# Nanobody swaps against prefoldin subunit beta

The target is prefoldin subunit beta from a Thermoplasmata archaeon: MALPAKLQNDLRQFQRLQQDLNVLDQQRGQMDLKLRETNHTLEELKALPEDAVIYRSVGNLLVKSKGRSEVEGILTEEKETLEVRVKALERQVNHLKERYETMQQELSRALQAAGVMESPEGGLSPSG

The starting nanobody, numbered sequentially rather than by an antibody scheme: QVQLQESGGGLVQAGESLRLSCAASGGTSSIRSMGWFRQAPGKEREFVASIIIILGLIYAMDFVKGRFTISRDNSKNTLYLQMNSLKPEDTAVYYCAASRGPILGINPEKYLYWGQGTQVTVSS

The predicted pose of the binder on its target:
């Protein structure tokens, strides 16, 4: 006996939601890593002499900076941009996580009521 | 495990050039910065230059300004040190170093991985 059509649709929607959550969380993690590297680099710059010779690789060009403070300015602007983007991604990830958890509970109950799921090790694992 | 192997050292006359290479292998995606150090006989290890890979930022000591150029080939995970107008005081073992963080500092303790070194000898 095939599952009811509504339940089949709900399972497909749950699988799509899981995929979307994984992709979005991976994007958040990558951008958060870049933010942490930018912050750490700003700290490293502060430990350098004020007249430190710093070069920037731009494509195939090696551009000499005017000094530490110019590089600090560039990185501070990047940090501010990343902070906004990471916070926006965090909100989106949290929203999807709440929807995912709700749908997981509803589908688990519906599958048990339909006699499809006999074991708690079913394929609705959040890590899956 | 990350491994670093230097090459390109040798004996040259003052005024000549050498290009050192440092090939990185094993888990190289975790490397965020690389650098060159050198150690002359009887002296402490000395910072030469470093690069933060993703940001493309390079810091080099004043004594090598205009003579040495650090660069990296991302496709080969290889760090280079082009040394021009060599002087006898540049004689040293040159070491490649790498870190998982964006390091520009001169402190060797911040670098996690080290190569075996390559000897550069500059005769007058």
């Amino acid at each position: 006996m095939a599952l009811p059509a509504k339940l089949q649709n709900d399972l497909r929607q749950f699988q799509r939601l899981q995929q979307d959550l994984n992709v979005l969380d991976q994007q958040r993690g990558q951008m958060d890593l870049k933010l942490r590297e930018t912050n750490h680099t700003l700290e490293e710059l502060k430990a350098l002499p004020e007249d430190a010779v710093i070069y920037r690789s731009v494509g195939n060009l090696l551009v000499k900076s005017k000094g530490r403070s110019e590089v600090e300015g560039i990185l501070t602007e990047e940090k501010e941009t990343l902070e906004v983007r990471v916070k926006a991604l965090e909100r989106q990830v949290n929203h999807l996580k709440e929807r995912y958890e709700t749908m997981q509970q509803e589908l688990s109950r519906a599958l048990q009521a339909a006699g499809v799921m006999e074991s708690p090790e079913g394929g609705l694992s959040p890590s899956g | 495990q990350v491994q670093l192997q230097e090459s390109g050292g040798g004996l040259v006359q003052a005024g000549e050039s050498l290009r050192l290479s440092c090939a990185a292998s094993g888990g190289t995606s975790s490397i965020r910065s690389m650098g060159w150090f050198r150690q002359a006989p009887g002296k402490e290890r000395e910072f030469v230059a470093s690069i933060i890979i993703i940001l493309g930022l390079i810091y080099a000591m004043d004594f090598v300004k205009g003579r040495f150029t650090i660069s990296r080939d991302n496709s080969k995970n290889t760090l280079y040190l082009q040394m021009n107008s060599l002087k006898p005081e540049d004689t040293a073992v040159y070491y490649c170093a790498a870190s998982r963080g964006p390091i520009l500092g001169i402190n060797p303790e911040k670098y996690l991985y080290w190569g075996q070194g390559t000897q550069v000898t500059v005769s007058s």

Every structure and outcome here is a model's prediction, and none is a laboratory measurement.

## Leu104Glu

Leu104, in the binder's CDR3 loop, rests against target Leu48. What happens when it becomes glutamate?

Predicted binding is sharply reduced from the starting design, which remains the reference, the best design so far. The model cannot place the variant with confidence, probably because a charged group is a poor partner for a nonpolar leucine.

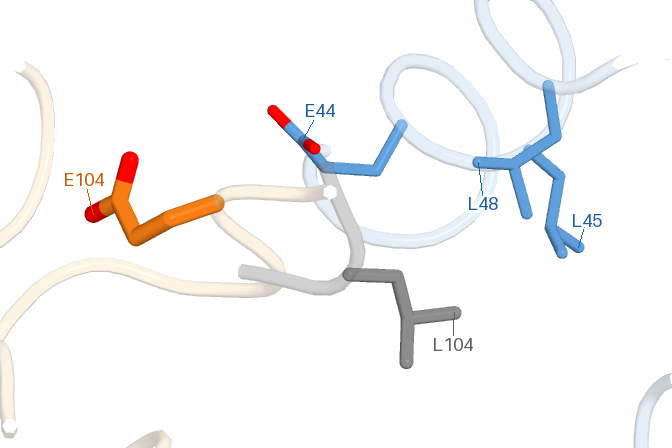
Leu104Glu laid onto the reference pose, with the old side chain gray, the new one orange, and target Glu44, Leu45 and Leu48 blue. Throughout, dashed lines are the polar contacts of just the one model drawn; the text follows the consensus of the predictions, so the two can differ.

## Leu55Phe + Pro102Lys

Leu55 in CDR2 touches target Thr41, and Pro102 in CDR3 touches target His40 on the same helix. How do phenylalanine and lysine fare in their places?

The variant scores far below the reference and is dropped. No reliable pose emerges. The ring may fit poorly, or CDR3 may miss proline's rigidity, but the two effects cannot be separated.

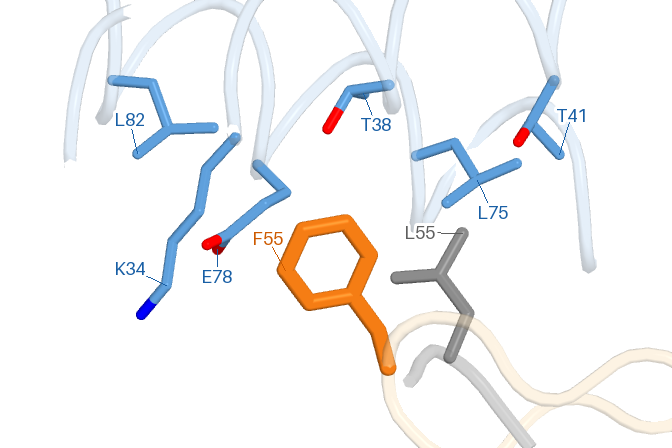
Leu55Phe with target Thr38, Thr41, Leu75 and Glu78.

## Ile52Glu

Ile52 in CDR2 also lies against target Thr41. What does glutamate do here?

It greatly reduces predicted binding, so the reference stays. The binder's placement becomes uncertain. A likely cause is the cost of partly burying a charge against a neutral threonine.

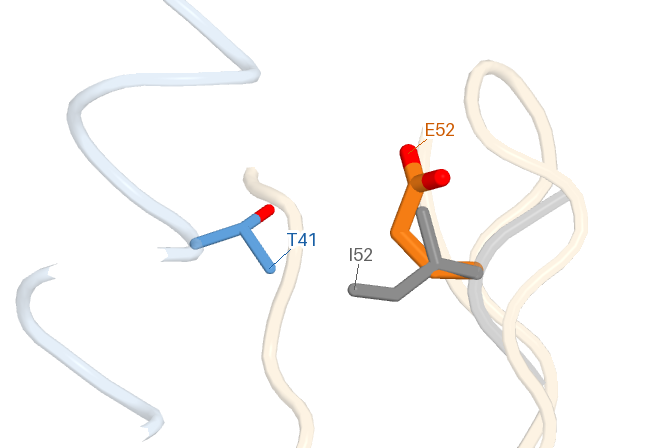
Ile52Glu beside target Thr41.

## Arg32Glu

Arg32 in CDR1 lies along target Glu37 and forms a salt bridge with it. What follows from reversing the binder's charge?

This variant scores below the reference, and arginine is kept. Glu32 still touches target Glu37, but two negative groups now sit close together. Trading attraction for repulsion plausibly explains the loss.

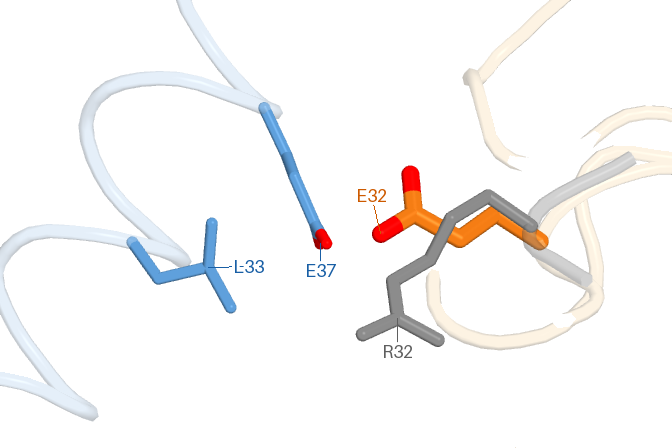
Arg32Glu with target Leu33 and Glu37.

## Leu57Phe

Leu57 in CDR2 nestles against target Arg56, on a strand, and Val71, on a helix. How does phenylalanine compare?

Predicted binding is much reduced, and leucine stays. The model finds no convincing arrangement for the complex. Both side chains are hydrophobic, so the trouble may be shape: a broad, rigid ring needs room that this site may lack.

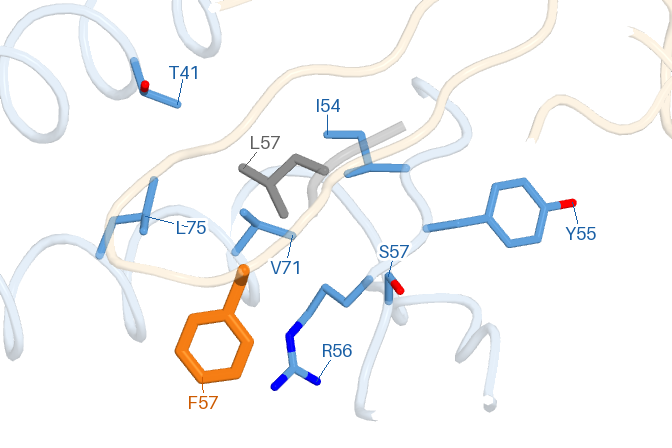
Leu57Phe laid onto the reference pose, with target Ile54, Arg56, Val71 and Leu75.

## Leu57Ile + Ile58Trp

Binder Leu57 touches target Arg56 and Val71. Its neighbor Ile58 touches target Tyr55 and Leu62 and makes a backbone hydrogen bond with that tyrosine. What if they become isoleucine and tryptophan?

The pair scores below the reference and is set aside. Its pose is too uncertain to assign contacts. Branching nearer the backbone at 57, or extra bulk at 58, could disturb the pairing with the target strand.

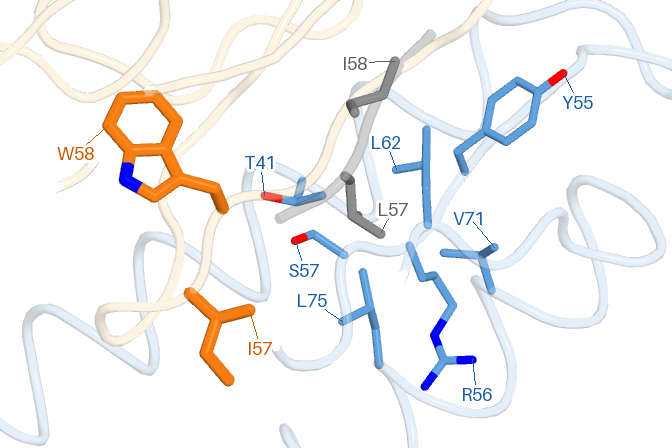
Leu57Ile + Ile58Trp laid onto the reference pose, with target Tyr55, Arg56, Leu62 and Val71.

## Gly56Met

Gly56 in CDR2 shares a backbone hydrogen bond with target Ser57. What comes of giving it a methionine side chain?

Predicted binding is reduced, so glycine remains. The model is again unsure where the binder sits. Glycine is small and adopts backbone angles that other residues resist, and either trait may help CDR2 approach the strand.

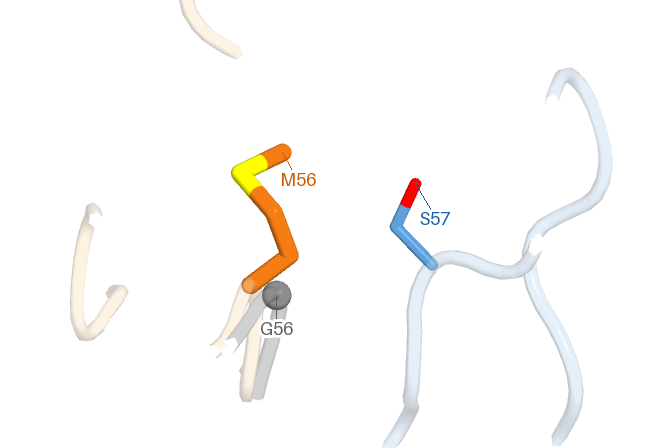
Gly56Met beside target Ser57.

## Leu55Tyr

Binder Leu55 leans on target Thr41. How does the design respond to tyrosine here?

Predicted binding is greatly improved, and this variant becomes the reference. Binder Tyr55 hydrogen-bonds to target Thr38 and presses against Thr38, Leu75 and Glu78. Elsewhere, binder Leu57 gains contact with target Ile54 and binder Pro102 with target Thr41, while binder Ile58 loses target Leu62.

The ring appears to bridge two helical stretches while its hydroxyl finds a polar partner. Phenylalanine lacks that hydroxyl, but its earlier result includes Pro102Lys and so cannot establish the hydroxyl's importance.

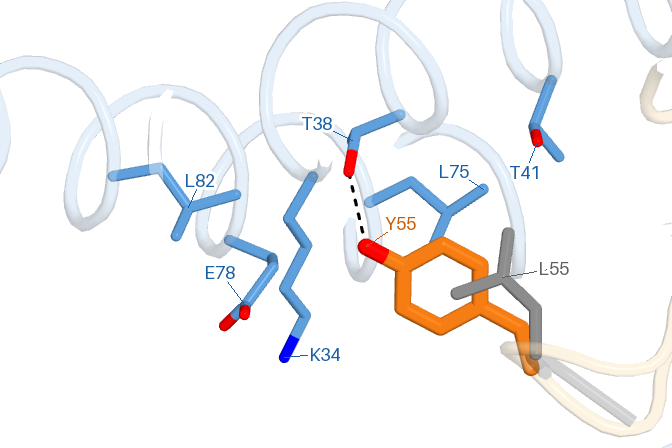
Leu55Tyr with target Thr38, Thr41, Leu75 and Glu78.

## Ile54Leu + Ile103Thr

Binder Ile54 in CDR2 contacts target Lys34, while Ile103 in CDR3 only grazes target Glu44. What is the effect of leucine at 54 and threonine at 103?

The variant scores above the reference and replaces it. Leu54 reaches target Glu37 as well as Lys34, and Thr103 hydrogen-bonds to target Glu44. Leucine may lie more comfortably along the carbon stems of those charged residues, while a hydroxyl suits a carboxylate. Either swap, or both, could supply the gain.

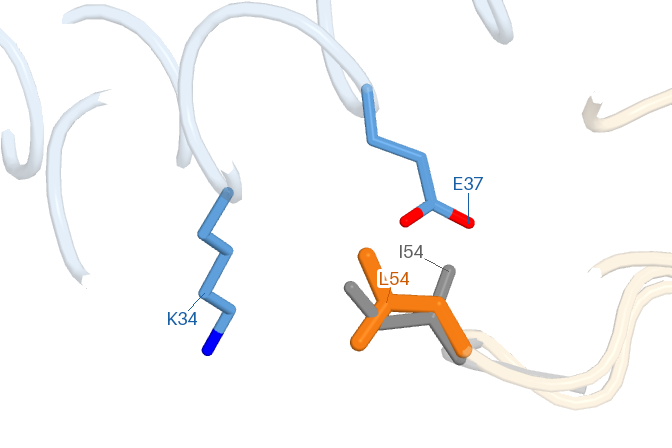
Ile54Leu with target Lys34 and Glu37.

## Gly56Asp + Leu57Arg

Binder Gly56 bonds to the backbone of target Ser57, and binder Leu57 now sits among target Leu45, Ile54, Arg56 and Val71. What happens when both take on a charge?

The result falls far below the reference and is discarded. The binder shifts, leaving Asp56 without a consistent partner and Arg57 in a salt bridge with target Glu78. Binder Ile58 now bonds to the backbone of target Ser57. Binder Tyr55 leaves target Thr38, touching Lys34 and hydrogen-bonding to Glu78 instead. The new bonds apparently cannot make up for leaving a largely hydrophobic site.

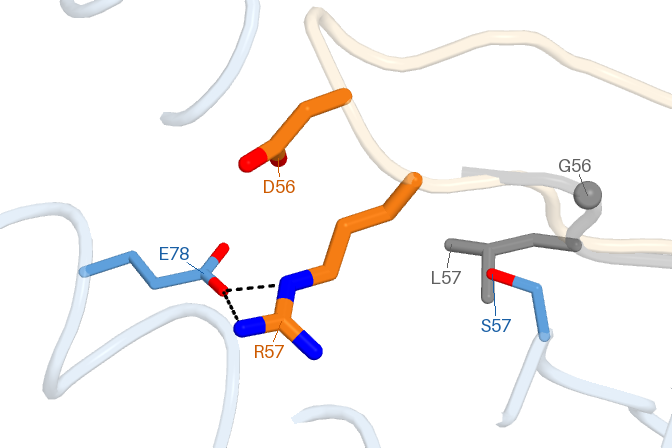
Gly56Asp + Leu57Arg, with the old binder laid onto the new pose beside target Ser57 and Glu78.

## Tyr59Val + Pro102Gly

Tyr59 in CDR2 covers target loop residues Leu48 and Ala52, and binder Pro102 meets target Glu37, His40 and Thr41. How do two smaller residues fare?

Predicted binding is strongly reduced, and neither swap is kept. Val59 retains only target Leu48, while Gly102 merely brushes the helix. Binder Ala60 and Asp62 gain backbone hydrogen bonds to target Val53 and Asp51, respectively. Lost packing or a floppier CDR3 probably outweighs those additions, though each swap's share is unknown.

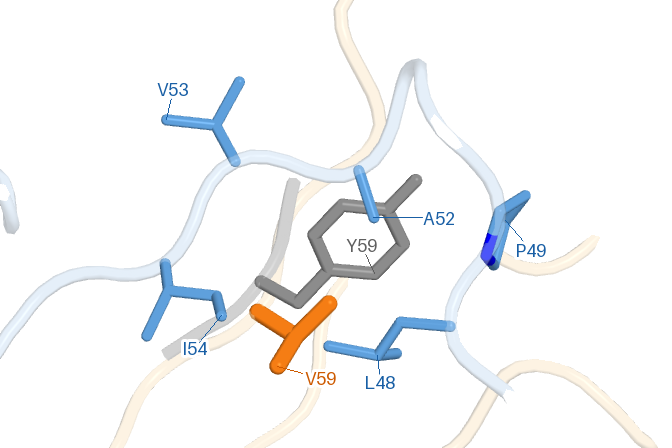
Tyr59Val with target Leu48, Ala52 and Ile54.

## Tyr55Leu + Thr103Ile

Binder Tyr55 engages target Thr38, Leu75 and Glu78, and binder Thr103 hydrogen-bonds to target Glu44. What if both return to their starting identities?

This variant scores far below the reference, which stands. Leu55 touches target Lys34 and Thr41 but none of tyrosine's partners, and Ile103 hardly reaches target Glu44. Both side-chain hydrogen bonds are gone. Given the effect of Leu55Tyr alone, losing tyrosine likely explains much of the drop.

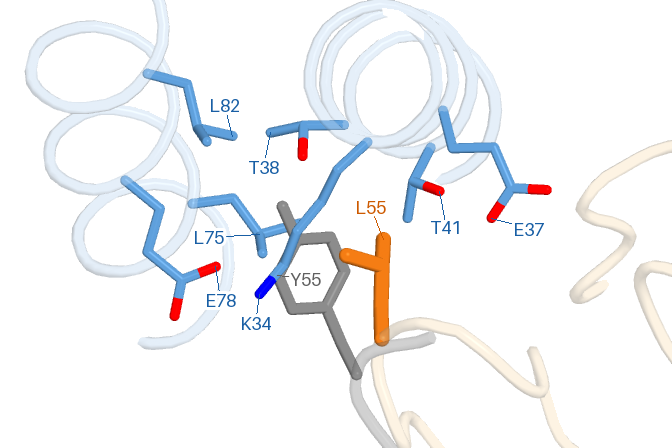
Tyr55Leu with target Lys34, Thr38, Thr41, Leu75 and Glu78.

## Leu54Ala + Tyr55Leu

Binder Leu54 lies along target Lys34 and Glu37, while binder Tyr55 spans target Thr38, Leu75 and Glu78. Where do alanine and leucine leave the design?

It lands far below the reference, so both swaps are rejected. Ala54 only skims target Glu37, Leu55 falls back on target Thr41, and binder Leu104 loses a backbone hydrogen bond to target Glu44. This again suggests that tyrosine matters, although shortening residue 54 may contribute.

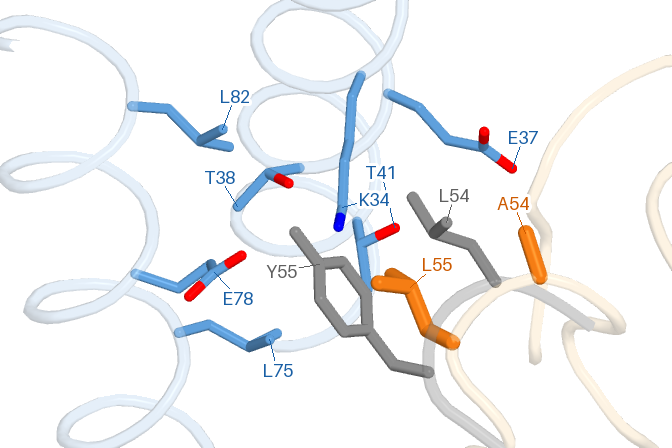
Leu54Ala + Tyr55Leu with target Lys34, Glu37, Thr38, Thr41, Leu75 and Glu78.

## Ile52Thr + Ile106Pro

Binder Ile52 now makes only glancing contact with target Thr41, and Ile106 in CDR3 has no regular target partner. What do threonine and proline bring?

Predicted binding is improved, making this the new reference. Neither new residue holds a lasting target contact, and binder Thr103 loses its hydrogen bond to target Glu44. The contacts do not explain the gain, which might come from loop shape or stiffness.

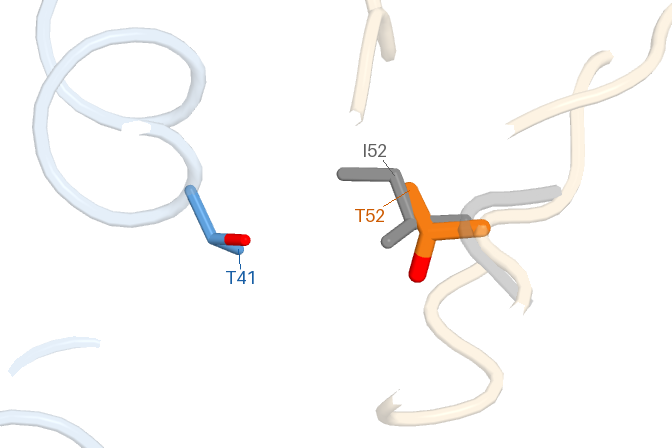
Ile52Thr beside target Thr41.

## Lys110Glu + Leu112Ala

In CDR3, Lys110 forms a salt bridge with target Glu44, while Leu112 has no persistent target contact. What happens with glutamate and alanine?

Predicted binding is essentially unchanged, and the reference is retained. Glu110 now sits near the like charge of target Glu44, at no evident net cost. Water may screen this pair more than the one at binder position 32, or Leu112Ala may offset a loss.

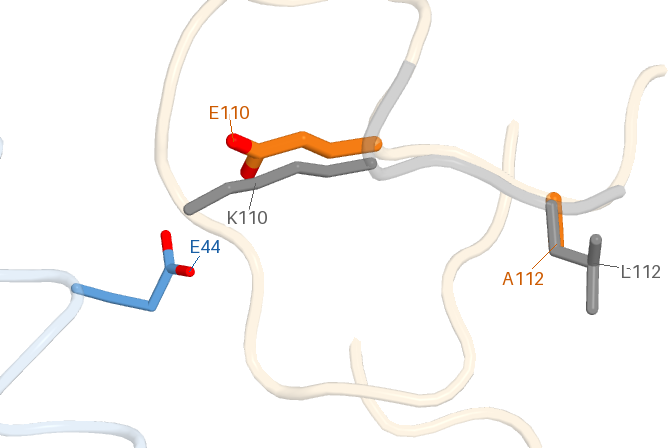
Lys110Glu + Leu112Ala with target Glu44.

## Tyr55Gln + Pro102Tyr

Binder Tyr55 contacts target Thr38, Leu75 and Glu78, and binder Pro102 sits on target Glu37, His40 and Thr41. How do glutamine at 55 and tyrosine at 102 compare?

Together they reduce predicted binding steeply, and the reference holds. Gln55 hydrogen-bonds to target Thr41, while Tyr102 keeps proline's partners and adds a hydrogen bond to target Glu37. However, binder Leu57 loses target Leu45, and binder Leu104 loses its backbone bond to target Glu44. Glutamine probably cannot replace the ring's reach across the helices, though removing proline may also hurt.

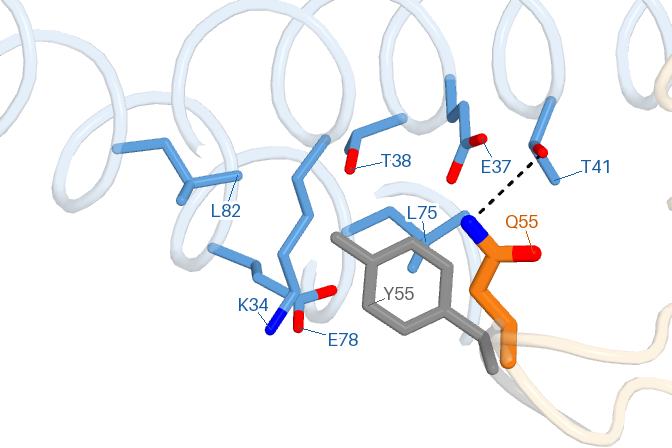
Tyr55Gln with target Thr38, Thr41, Leu75 and Glu78.

## Ile52Thr + Ile54Leu + Leu55Tyr + Ile103Thr + Ile106Pro

The best design overall carries these five swaps, scores far above the start and has a confidently predicted interface: QVQLQESGGGLVQAGESLRLSCAASGGTSSIRSMGWFRQAPGKEREFVASITILYGLIYAMDFVKGRFTISRDNSKNTLYLQMNSLKPEDTAVYYCAASRGPTLGPNPEKYLYWGQGTQVTVSS

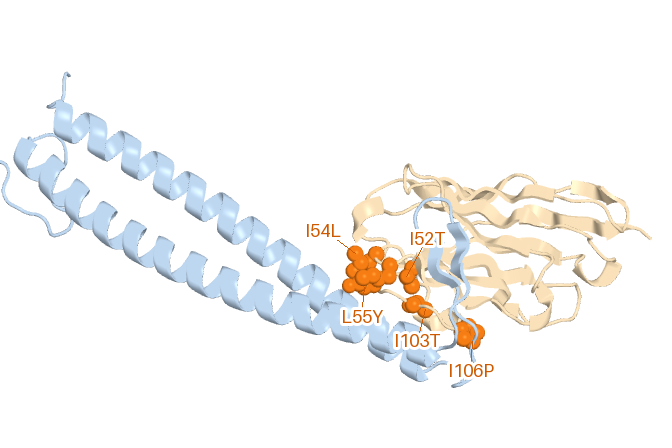
The whole final complex, with the target pale blue, the binder pale orange and the side chains that differ from the start as orange spheres.

## What this target wants from a binder

The predictions favor an interface led by CDR2. The clearest gain is tyrosine at binder position 55, which hydrogen-bonds to target Thr38 and reaches Leu75 and Glu78. Next to it, the favored binder residues are a small Gly56 and an aliphatic Ile58, whose backbones pair with the target strand, and Leu57 in the largely hydrophobic site around target Val71.

Support for the flanking binder residues Leu54, Tyr59 and Pro102 comes only from paired swaps, as does support for Thr52, Thr103 and Pro106. Single swaps favor a nonpolar Leu104 against target Leu48 and a positive Arg32 opposite target Glu37. The salt bridge from binder Lys110 appears less important.

The predictions disfavor glutamate at binder positions 32, 52 and 104, added bulk at 56 or 57, and charging those last two together. New hydrogen bonds or salt bridges do not rescue the variants here that give up close packing, so that packing is the first thing to preserve.